# Minibinder designs against a Nitratifractor ERCC4 domain-containing protein

The target was an ERCC4 domain-containing protein from Nitratifractor, possibly a single domain of it.

Target sequence: MPVIAEGTPPTRLVFTFPEDWRVSKFDASSFYRDRVQWLEGMKAVDILAAHDDLLQLIEIKDFRGHSRQNLAKQQNGRLLNDVAKKFVDTFAAMIGAKRLGLEEFAPFYTLLCTREEAKVEVILFLERDLSEKALRHYKLTLADLTLKLRHLMSAYNVRCRVLDRRHLPASTPWKVK

Starting binder sequence: MEFVDELRRELADVETFSPKDRKELKQYLRAAIEDLDYYEKSGDDEDYRDLKSTVEAIIRIIKDIKEEQEKQ

Predicted complex (target, then binder):
């Protein structure tokens, strides 16, 4: 089963995917580090994941222990703008991978660029230690953030999700610990 | 769906909103339509929950707009 870890102990997040999923820790790949990053300022999502007609781009943000320090950037749109740029820069990187014929990324760029029936989901996996009441007060619930992200991503015909471990859909085949 | 009925009621006076608020609200309503399409195609409980969460967030936005108008 593919396993991807993000962060350091004791708060490290561990994503576990089914064996038949194709998964890449994209921002750790040699293609990203050695070629994509030559253009200053290029960003990337943490995880590319593919199965059947589904492509998921997953960006992980862990604010536990720092949720109040990061409150301003959540409220003023900087968080979601930065996350959206990571999704879009990853789209550009997949175009590059496709034009270079990189077999490592073929499952991902084929779904993104070639198959019209493919579903593309962009996922912000956002961990915070604020209460649900506080999040509702600040208008920063997962649903609130999802609406704002969908607005930013409206040009790309993708499904947007903002999730955490407590709100991972039961149908989700992968797990996070 | 009770949350759809509430959304319809809250939209009744949308003509009083500023052009900027109406434009932004239109994009949010498009997101709700997309979630409805997902649920209609899948029938999954999770797509239903996504739709409900989207609509409830839109209702909160509409109520905030109305409260701001009352302060002016």
């Amino acid at each position: 089963m593919p396993v991807i870890a993000e962060g350091t102990p004791p708060t490290r997040l561990v994503f576990t995917f089914p064996e038949d999923w194709r998964v890449s820790k994209f921002d750790a790949s040699s293609f990203y580090r050695d070629r994509v990053q030559w253009l200053e300022g290029m960003k990337a999502v943490d995880i590319l994941a593919a199965h059947d007609d589904l492509l998921q781009l997953i960006e992980i943000k862990d604010f536990r222990g720092h949720s109040r320090q990061n409150l301003a950037k959540q409220q003023n749109g900087r968080l979601l703008n930065d996350v959206a740029k990571k999704f879009v820069d990853t789209f550009a990187a997949m175009i590059g991978a496709k034009r270079l014929g990189l077999e490592e990324f073929a499952p991902f760029y084929t779904l993104l660029c070639t198959r019209e029936e493919a579903k593309v989901e962009v996922i912000l996996f956002l961990e915070r230690d604020l209460s649900e009441k506080a999040l509702r007060h600040y208008k920063l619930t997962l649903a609130d953030l999802t609406l704002k992200l969908r607005h930013l991503m409206s040009a790309y015909n993708v499904r947007c999700r903002v999730l955490d471990r407590r709100h991972l859909p039961a149908s989700t085949p992968w797990k996070v610990k | 769906m009770e949350f759809v009925d509430e959304l319809r009621r809250e939209l009744a006076d949308v003509e009083t909103f500023s052009p900027k608020d109406r434009k932004e609200l239109k994009q949010y309503l498009r997101a709700a339509i997309e979630d409805l399409d997902y649920y209609e195609k899948s029938g999954d409980d999770e797509d239903y929950r996504d739709l409900k969460s989207t609509v409830e967030a839109i209702i909160r936005i509409i109520k905030d707009i109305k409260e701001e108008q009352e302060k002016q």

None of these binders was made or assayed, so every structure and every effect on binding described here is a prediction.

## The faces of binder helices 2 and 3

The first design combined D35S in binder helix 2 with E46R and D47P in helix 3, and was computed to be unfavorable. Neither it nor the starting binder could be placed reliably on the target, so there were no contacts to compare. The substitutions removed three acidic side chains and put a proline into a helix, and any of these changes could have contributed. The starting binder remained the baseline.

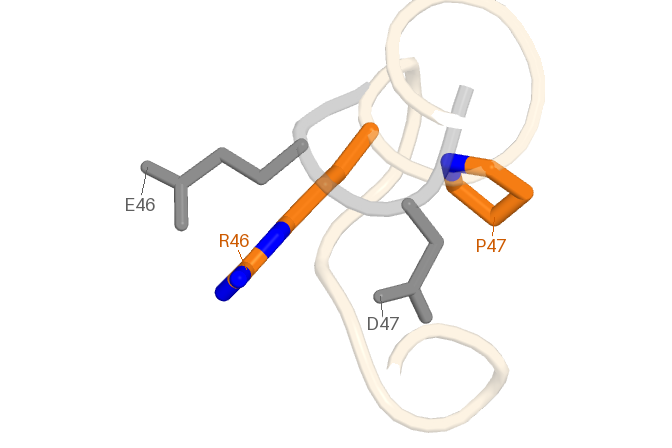
E46R and D47P, with the old binder laid onto the new pose, old side chains in gray and new ones in orange; target residues, blue in these close-ups, are too distant to appear here. In every panel, a dashed line is a polar contact in that particular model; only those that persist from model to model count as bonds in the text.

Pairing Q27H in helix 2 with A57S in helix 3 was computed to be about neutral. An amide became an imidazole and a methyl group gained a hydroxyl, but the binding mode stayed unresolved. Neither substitution was kept.

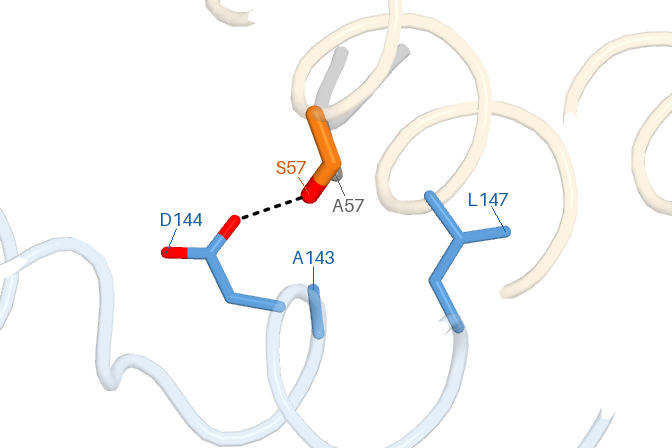
A57S, shown with target residues A143, D144 and L147.

On its own, Q27K was computed to be unfavorable. It added a flexible, positively charged side chain to helix 2. Without a dependable model of the complex, the loss could not be traced to a contact.

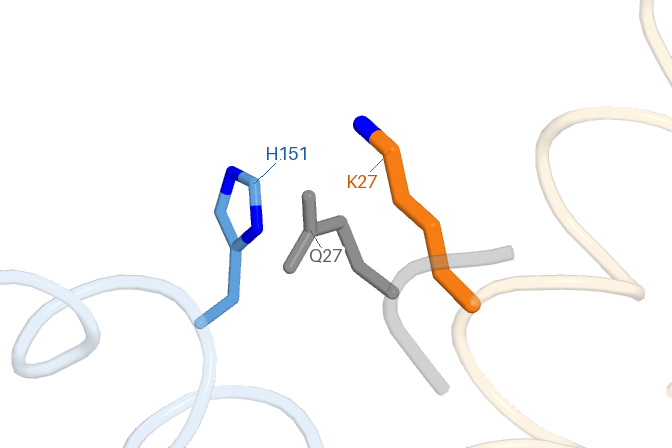
Q27K, shown with target H151.

The computed effect of I61M, in helix 3, was unfavorable. Methionine kept the position hydrophobic while trading a branched side chain for a more flexible one. The placement was again too uncertain to show why that mattered.

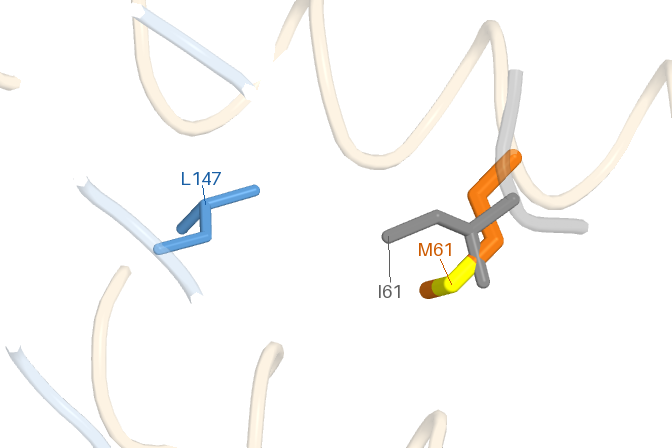
I61M, shown with target L147.

E46L, early in helix 3, was also computed to be unfavorable. It replaced a carboxylate with a hydrocarbon and produced no settled interface. The result suggested some value in the acid, though it identified no partner on the target.

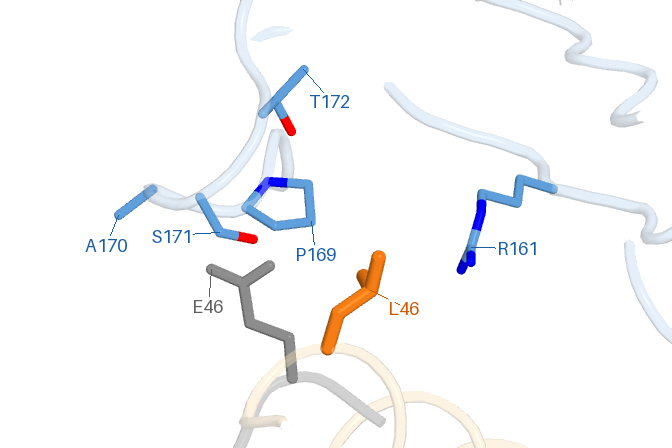
E46L, shown with target R161, P169, A170, S171 and T172.

Reversing the same charge with E46K gave an unfavorable computed result as well. There were still no trustworthy contacts, but leucine and lysine had now each done worse than glutamate as lone substitutions. A preference for negative charge at binder position 46 was a reasonable inference.

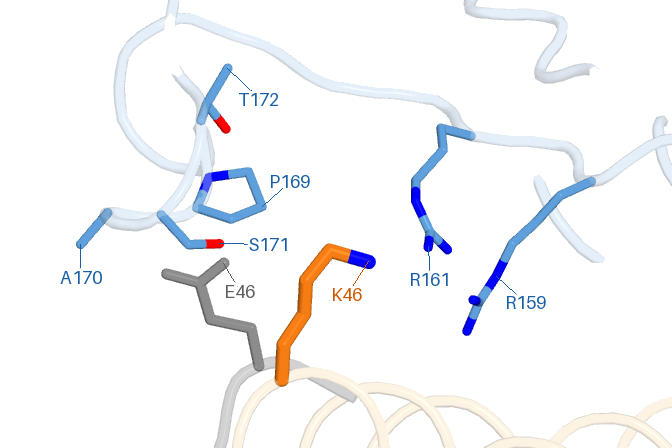
E46K, shown with target R159, R161 and P169 through T172.

A design carrying Y28F and E34Q in helix 2 and I58L in helix 3 was computed to be unfavorable. These conservative substitutions removed a hydroxyl, neutralized an acid and moved a branch point. The binder still had no clear position on the target, and their effects could not be separated.

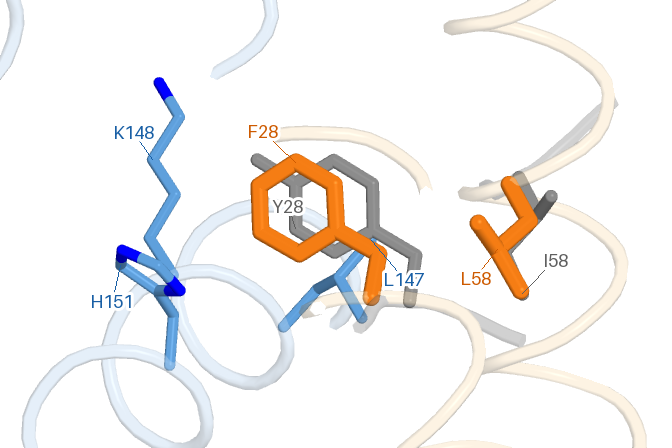
Y28F and I58L, shown with target L147, K148 and H151.

For A31E in helix 2, together with E46Y and S53Y in helix 3, the computed outcome was unfavorable. Losing the acid at binder position 46 fitted the earlier pattern. However, the design also added a charge and an aromatic ring elsewhere, and its docking was too doubtful to assign a cause.

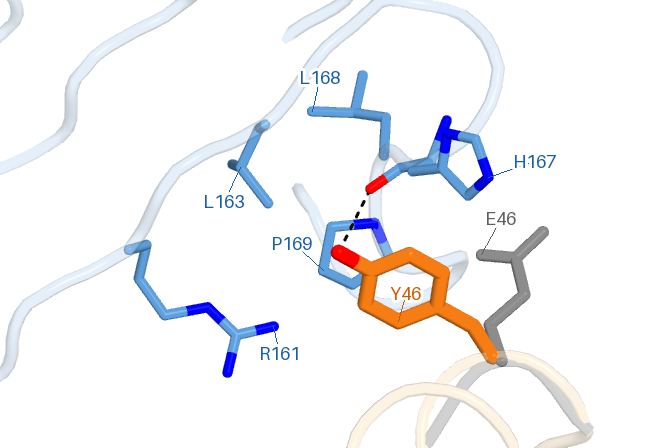
E46Y, with the old binder laid onto the new pose, shown with target R161, L163, H167, L168 and P169.

A31W and Y38Q in helix 2, combined with I58Y in helix 3, were computed to be unfavorable. Two positions gained bulky rings while another lost one, and no reliable complex emerged. This did not establish whether tryptophan itself was tolerated at position 31. The baseline was still the starting sequence.

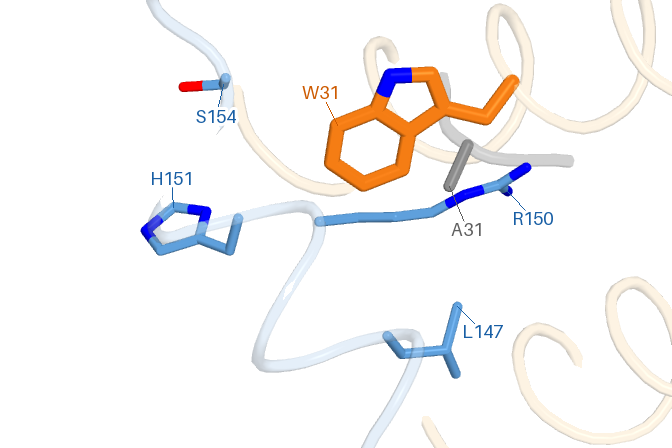
A31W, shown with target L147, R150, H151 and S154.

## The target helix around L147 and the neighboring surface

The next design joined A31F to S53R and was computed to be favorable. Where the baseline had lacked a dependable binding mode, this one had a defined interface. Binder F31 lay against L147, R150 and H151 on a target helix and formed a backbone hydrogen bond with R150, while binder R53 only grazed target A143.

A phenyl ring can cover a leucine, the aliphatic part of an arginine and a histidine ring in a way that alanine cannot. That made F31 the likelier contributor, although it was never tried alone, and the earlier tryptophan design gave no support to bulk as a general rule. Both substitutions entered the baseline.

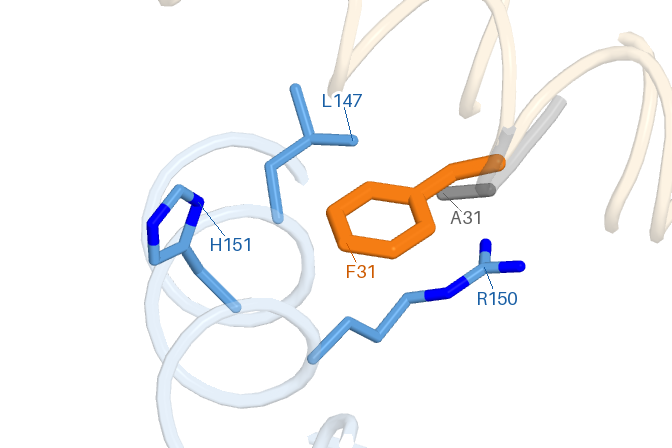
A31F, shown with target L147, R150 and H151.

Shortening the acid at position 46 with E46D was computed to be favorable. Binder E46 had rested against P169, near the end of the target chain. D46 kept that contact, extended it to target A170, and made hydrogen bonds to the backbone of A170 and S171 and to S171 itself. Aspartate preserved the charge that the earlier designs had seemed to prefer, and its shorter reach probably positioned the carboxylate better for these groups. E46D was carried forward.

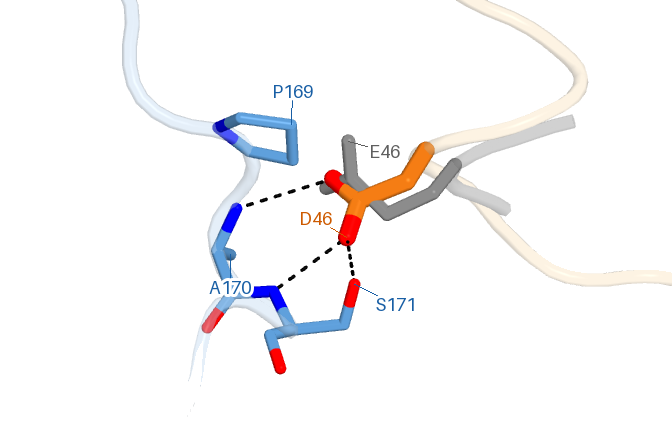
E46D, shown with target P169, A170 and S171.

Together, Q27G, R30D and A57I were computed to be strongly unfavorable. In the baseline, binder Q27 had brushed target H151, binder R30 had no persistent partner, and binder A57 had sat against target A143 and L147. With the substitutions, the defined binding mode disappeared. Glycine can destabilize a helix, the charge reversal could have disturbed helix 2, and a β-branched isoleucine might have fitted poorly against the target helix. The design could not distinguish these explanations, and it was set aside.

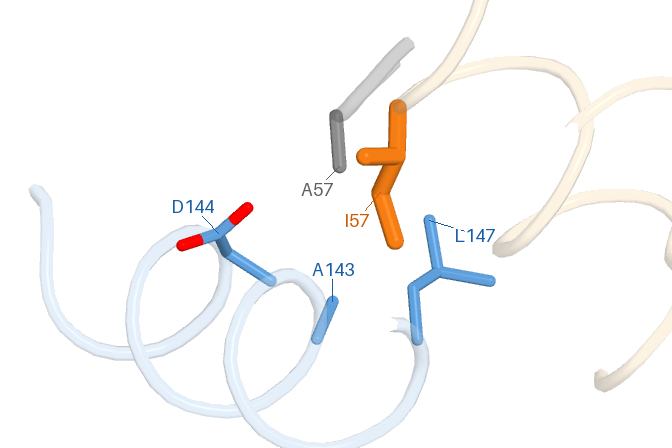
A57I, shown with target A143, D144 and L147.

## The target's basic strand and the adjoining helices

Y38R in helix 2 with D64G in helix 3 was computed to be unfavorable. Binder Y38 had leaned on R159 in a target strand, and R38 kept that contact but brought two positive charges together. Binder D64 had contacted K139 in a target loop and formed a salt bridge with it, whereas G64 had no lasting interaction. Both the added repulsion and the lost ion pair were plausible costs, and the baseline stayed unchanged.

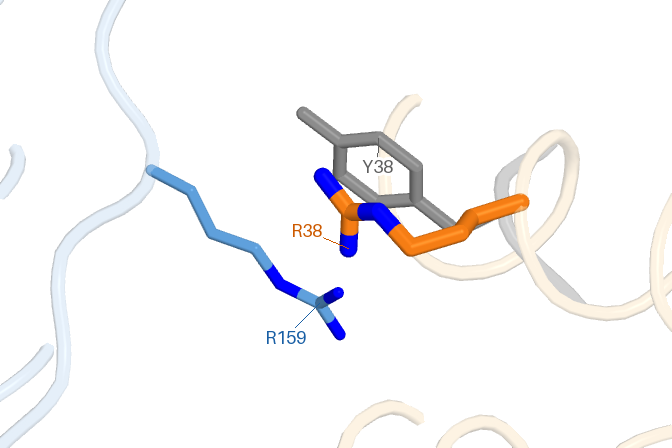
Y38R, shown with target R159.

A favorable result was computed for Q27I, D50E and R60Q together. Binder I27 settled against target H151, which glutamine had only brushed. Binder D50 had formed salt bridges with target R159 and R161, yet E50 made only marginal contact with target T146 and R159. Neither arginine nor glutamine at binder position 60 engaged the target consistently.

Better nonpolar contact with H151 may have helped, which would fit the lack of benefit in designs with histidine, lysine or glycine at position 27. The contacts did not fully explain a gain that came with lost salt bridges, however, and no substitution was isolated. All three joined the baseline.

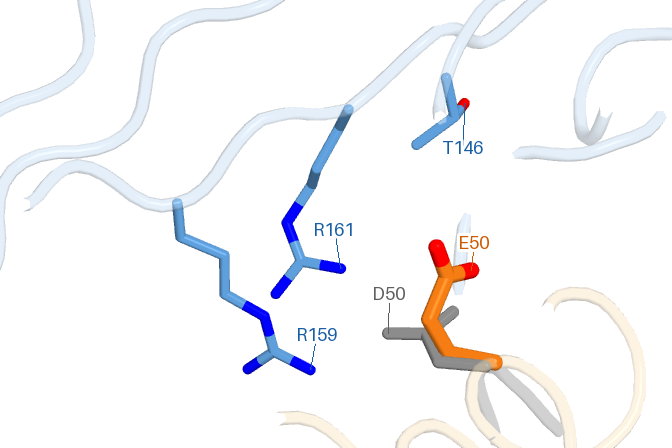
D50E, shown with target T146, R159 and R161.

A57L alone was computed to be strongly favorable. Binder A57 had contacted only target A143 in this baseline, while L57 spanned A143, T146 and L147. Leucine probably filled space that alanine and serine were too small to occupy. It also suits a helix better than isoleucine and branches farther from the backbone, although the earlier A57I design had other substitutions that clouded the comparison.

The binder shifted on the target as well. Binder D21 gained a salt bridge with target K139, binder D46 gained one with target R159, and binder E50 came to rest against R159. Meanwhile, binder Y38 left R159, and D46 gave up its contact with target P169 and its hydrogen bond to the A170 backbone. The benefit may therefore have included the rearranged charge pairs. This design became the baseline.

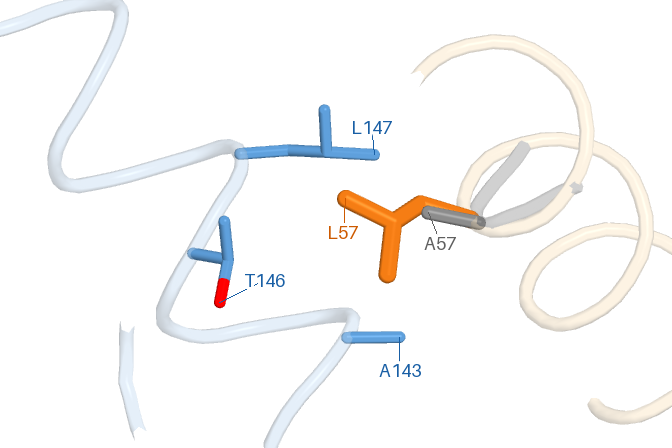
A57L, with the old binder laid onto the new pose, shown with target A143, T146 and L147.

The charge reversal E34R, in helix 2, was computed to make little difference. Binder E34 had formed a salt bridge with target R150, whereas R34 only skimmed target S154 and N157. The backbone hydrogen bond between binder F31 and R150 was also lost. The contacts did not explain why these losses cost so little, though the baseline's neighboring D35 also paired with R150 and may have made E34 dispensable. The substitution was not kept.

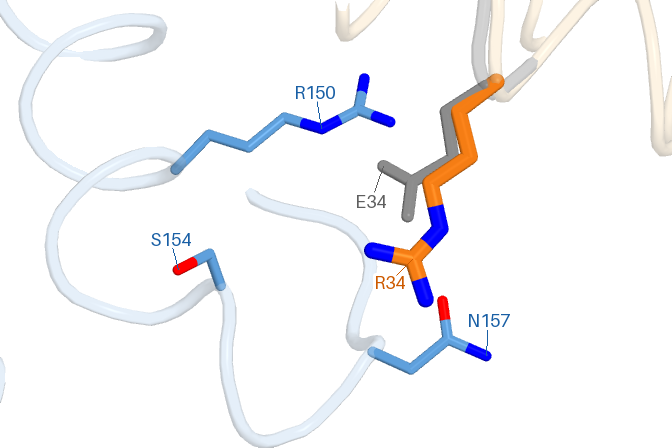
E34R, shown with target R150, S154 and N157.

Three helix 3 substitutions, R53N, D64T and E68R, were computed to be strongly unfavorable. Binder R53 had lain against target R161 despite their like charges, and N53 was left with a slight touch on target A143. Binder D64 had contacted target R136 while sitting near the acidic target D144, and binder E68 had grazed target H137. Neither T64 nor R68 held a steady contact.

The binder moved again. Its F31 gained contact with target L147, and Y38 and D46 returned to target R159 and P169, respectively. However, the D21–K139 and D46–R159 salt bridges were lost, as was the packing of binder E50 on R159. Relieving like-charge contacts apparently did not make up for these losses, though no single substitution could be blamed. The baseline was retained.

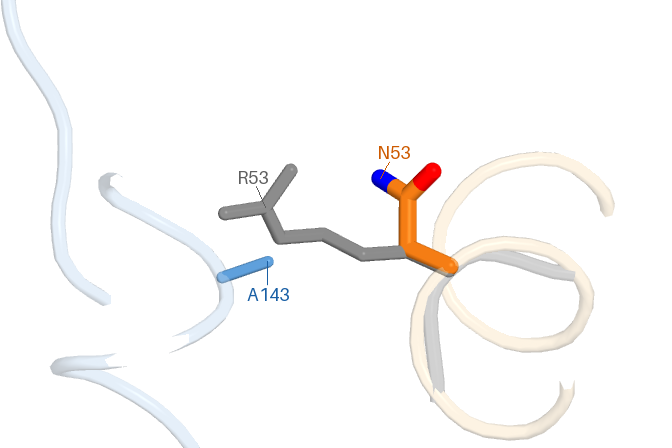
R53N, with the old binder laid onto the new pose, shown with target A143.

## The interface as a whole

The best design was the baseline established by A57L, carrying Q27I, A31F, E46D, D50E, S53R, A57L and R60Q. It was computed to be far more favorable than the starting binder, and its interface was predicted with confidence.

Final binder sequence: MEFVDELRRELADVETFSPKDRKELKIYLRFAIEDLDYYEKSGDDDDYRELKRTVELIIQIIKDIKEEQEKQ

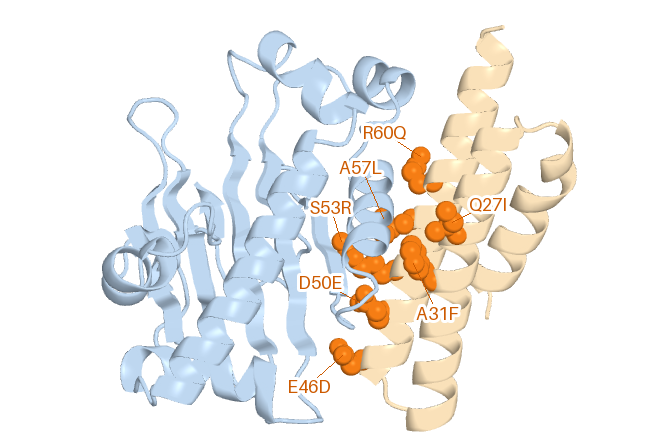
The whole final complex, with the target in pale blue, the binder in pale orange and side chains that differ from the start as orange spheres.

The predictions favored nonpolar coverage of the target helix from A143 to H151. Leucine at binder position 57, against A143, T146 and L147, had the strongest isolated support. Phenylalanine at 31 covered target R150 and H151, and isoleucine at 27 also met H151, though both arrived with other substitutions. Binder Y28 on target L147 and I61 on target A143 and D144 extended this surface, and methionine was a poorer choice at 61.

Around that patch, the predictions favored acids facing the target's basic residues. In the final model, binder D46, D47 and E50 paired with target R159, and E50 also paired with R161. Binder E34 and D35 met target R150, D21 met K139, and E67 met R136. Binder T54 and Y38 added hydrogen bonds to target R150 and N157, respectively. Aspartate at 46 was the best-supported acid, whereas the charge at 34 could be reversed with little computed effect.

The predictions argued against leucine or lysine at binder position 46 and lysine at 27. More tentatively, because they appeared only in combinations, they discouraged helix-breaking residues, isoleucine at 57, arginine at 38 beside target R159, and removal of D64. They favored a binder that kept leucine against the target helix and preserved the surrounding salt bridges, even with some like charges left close together.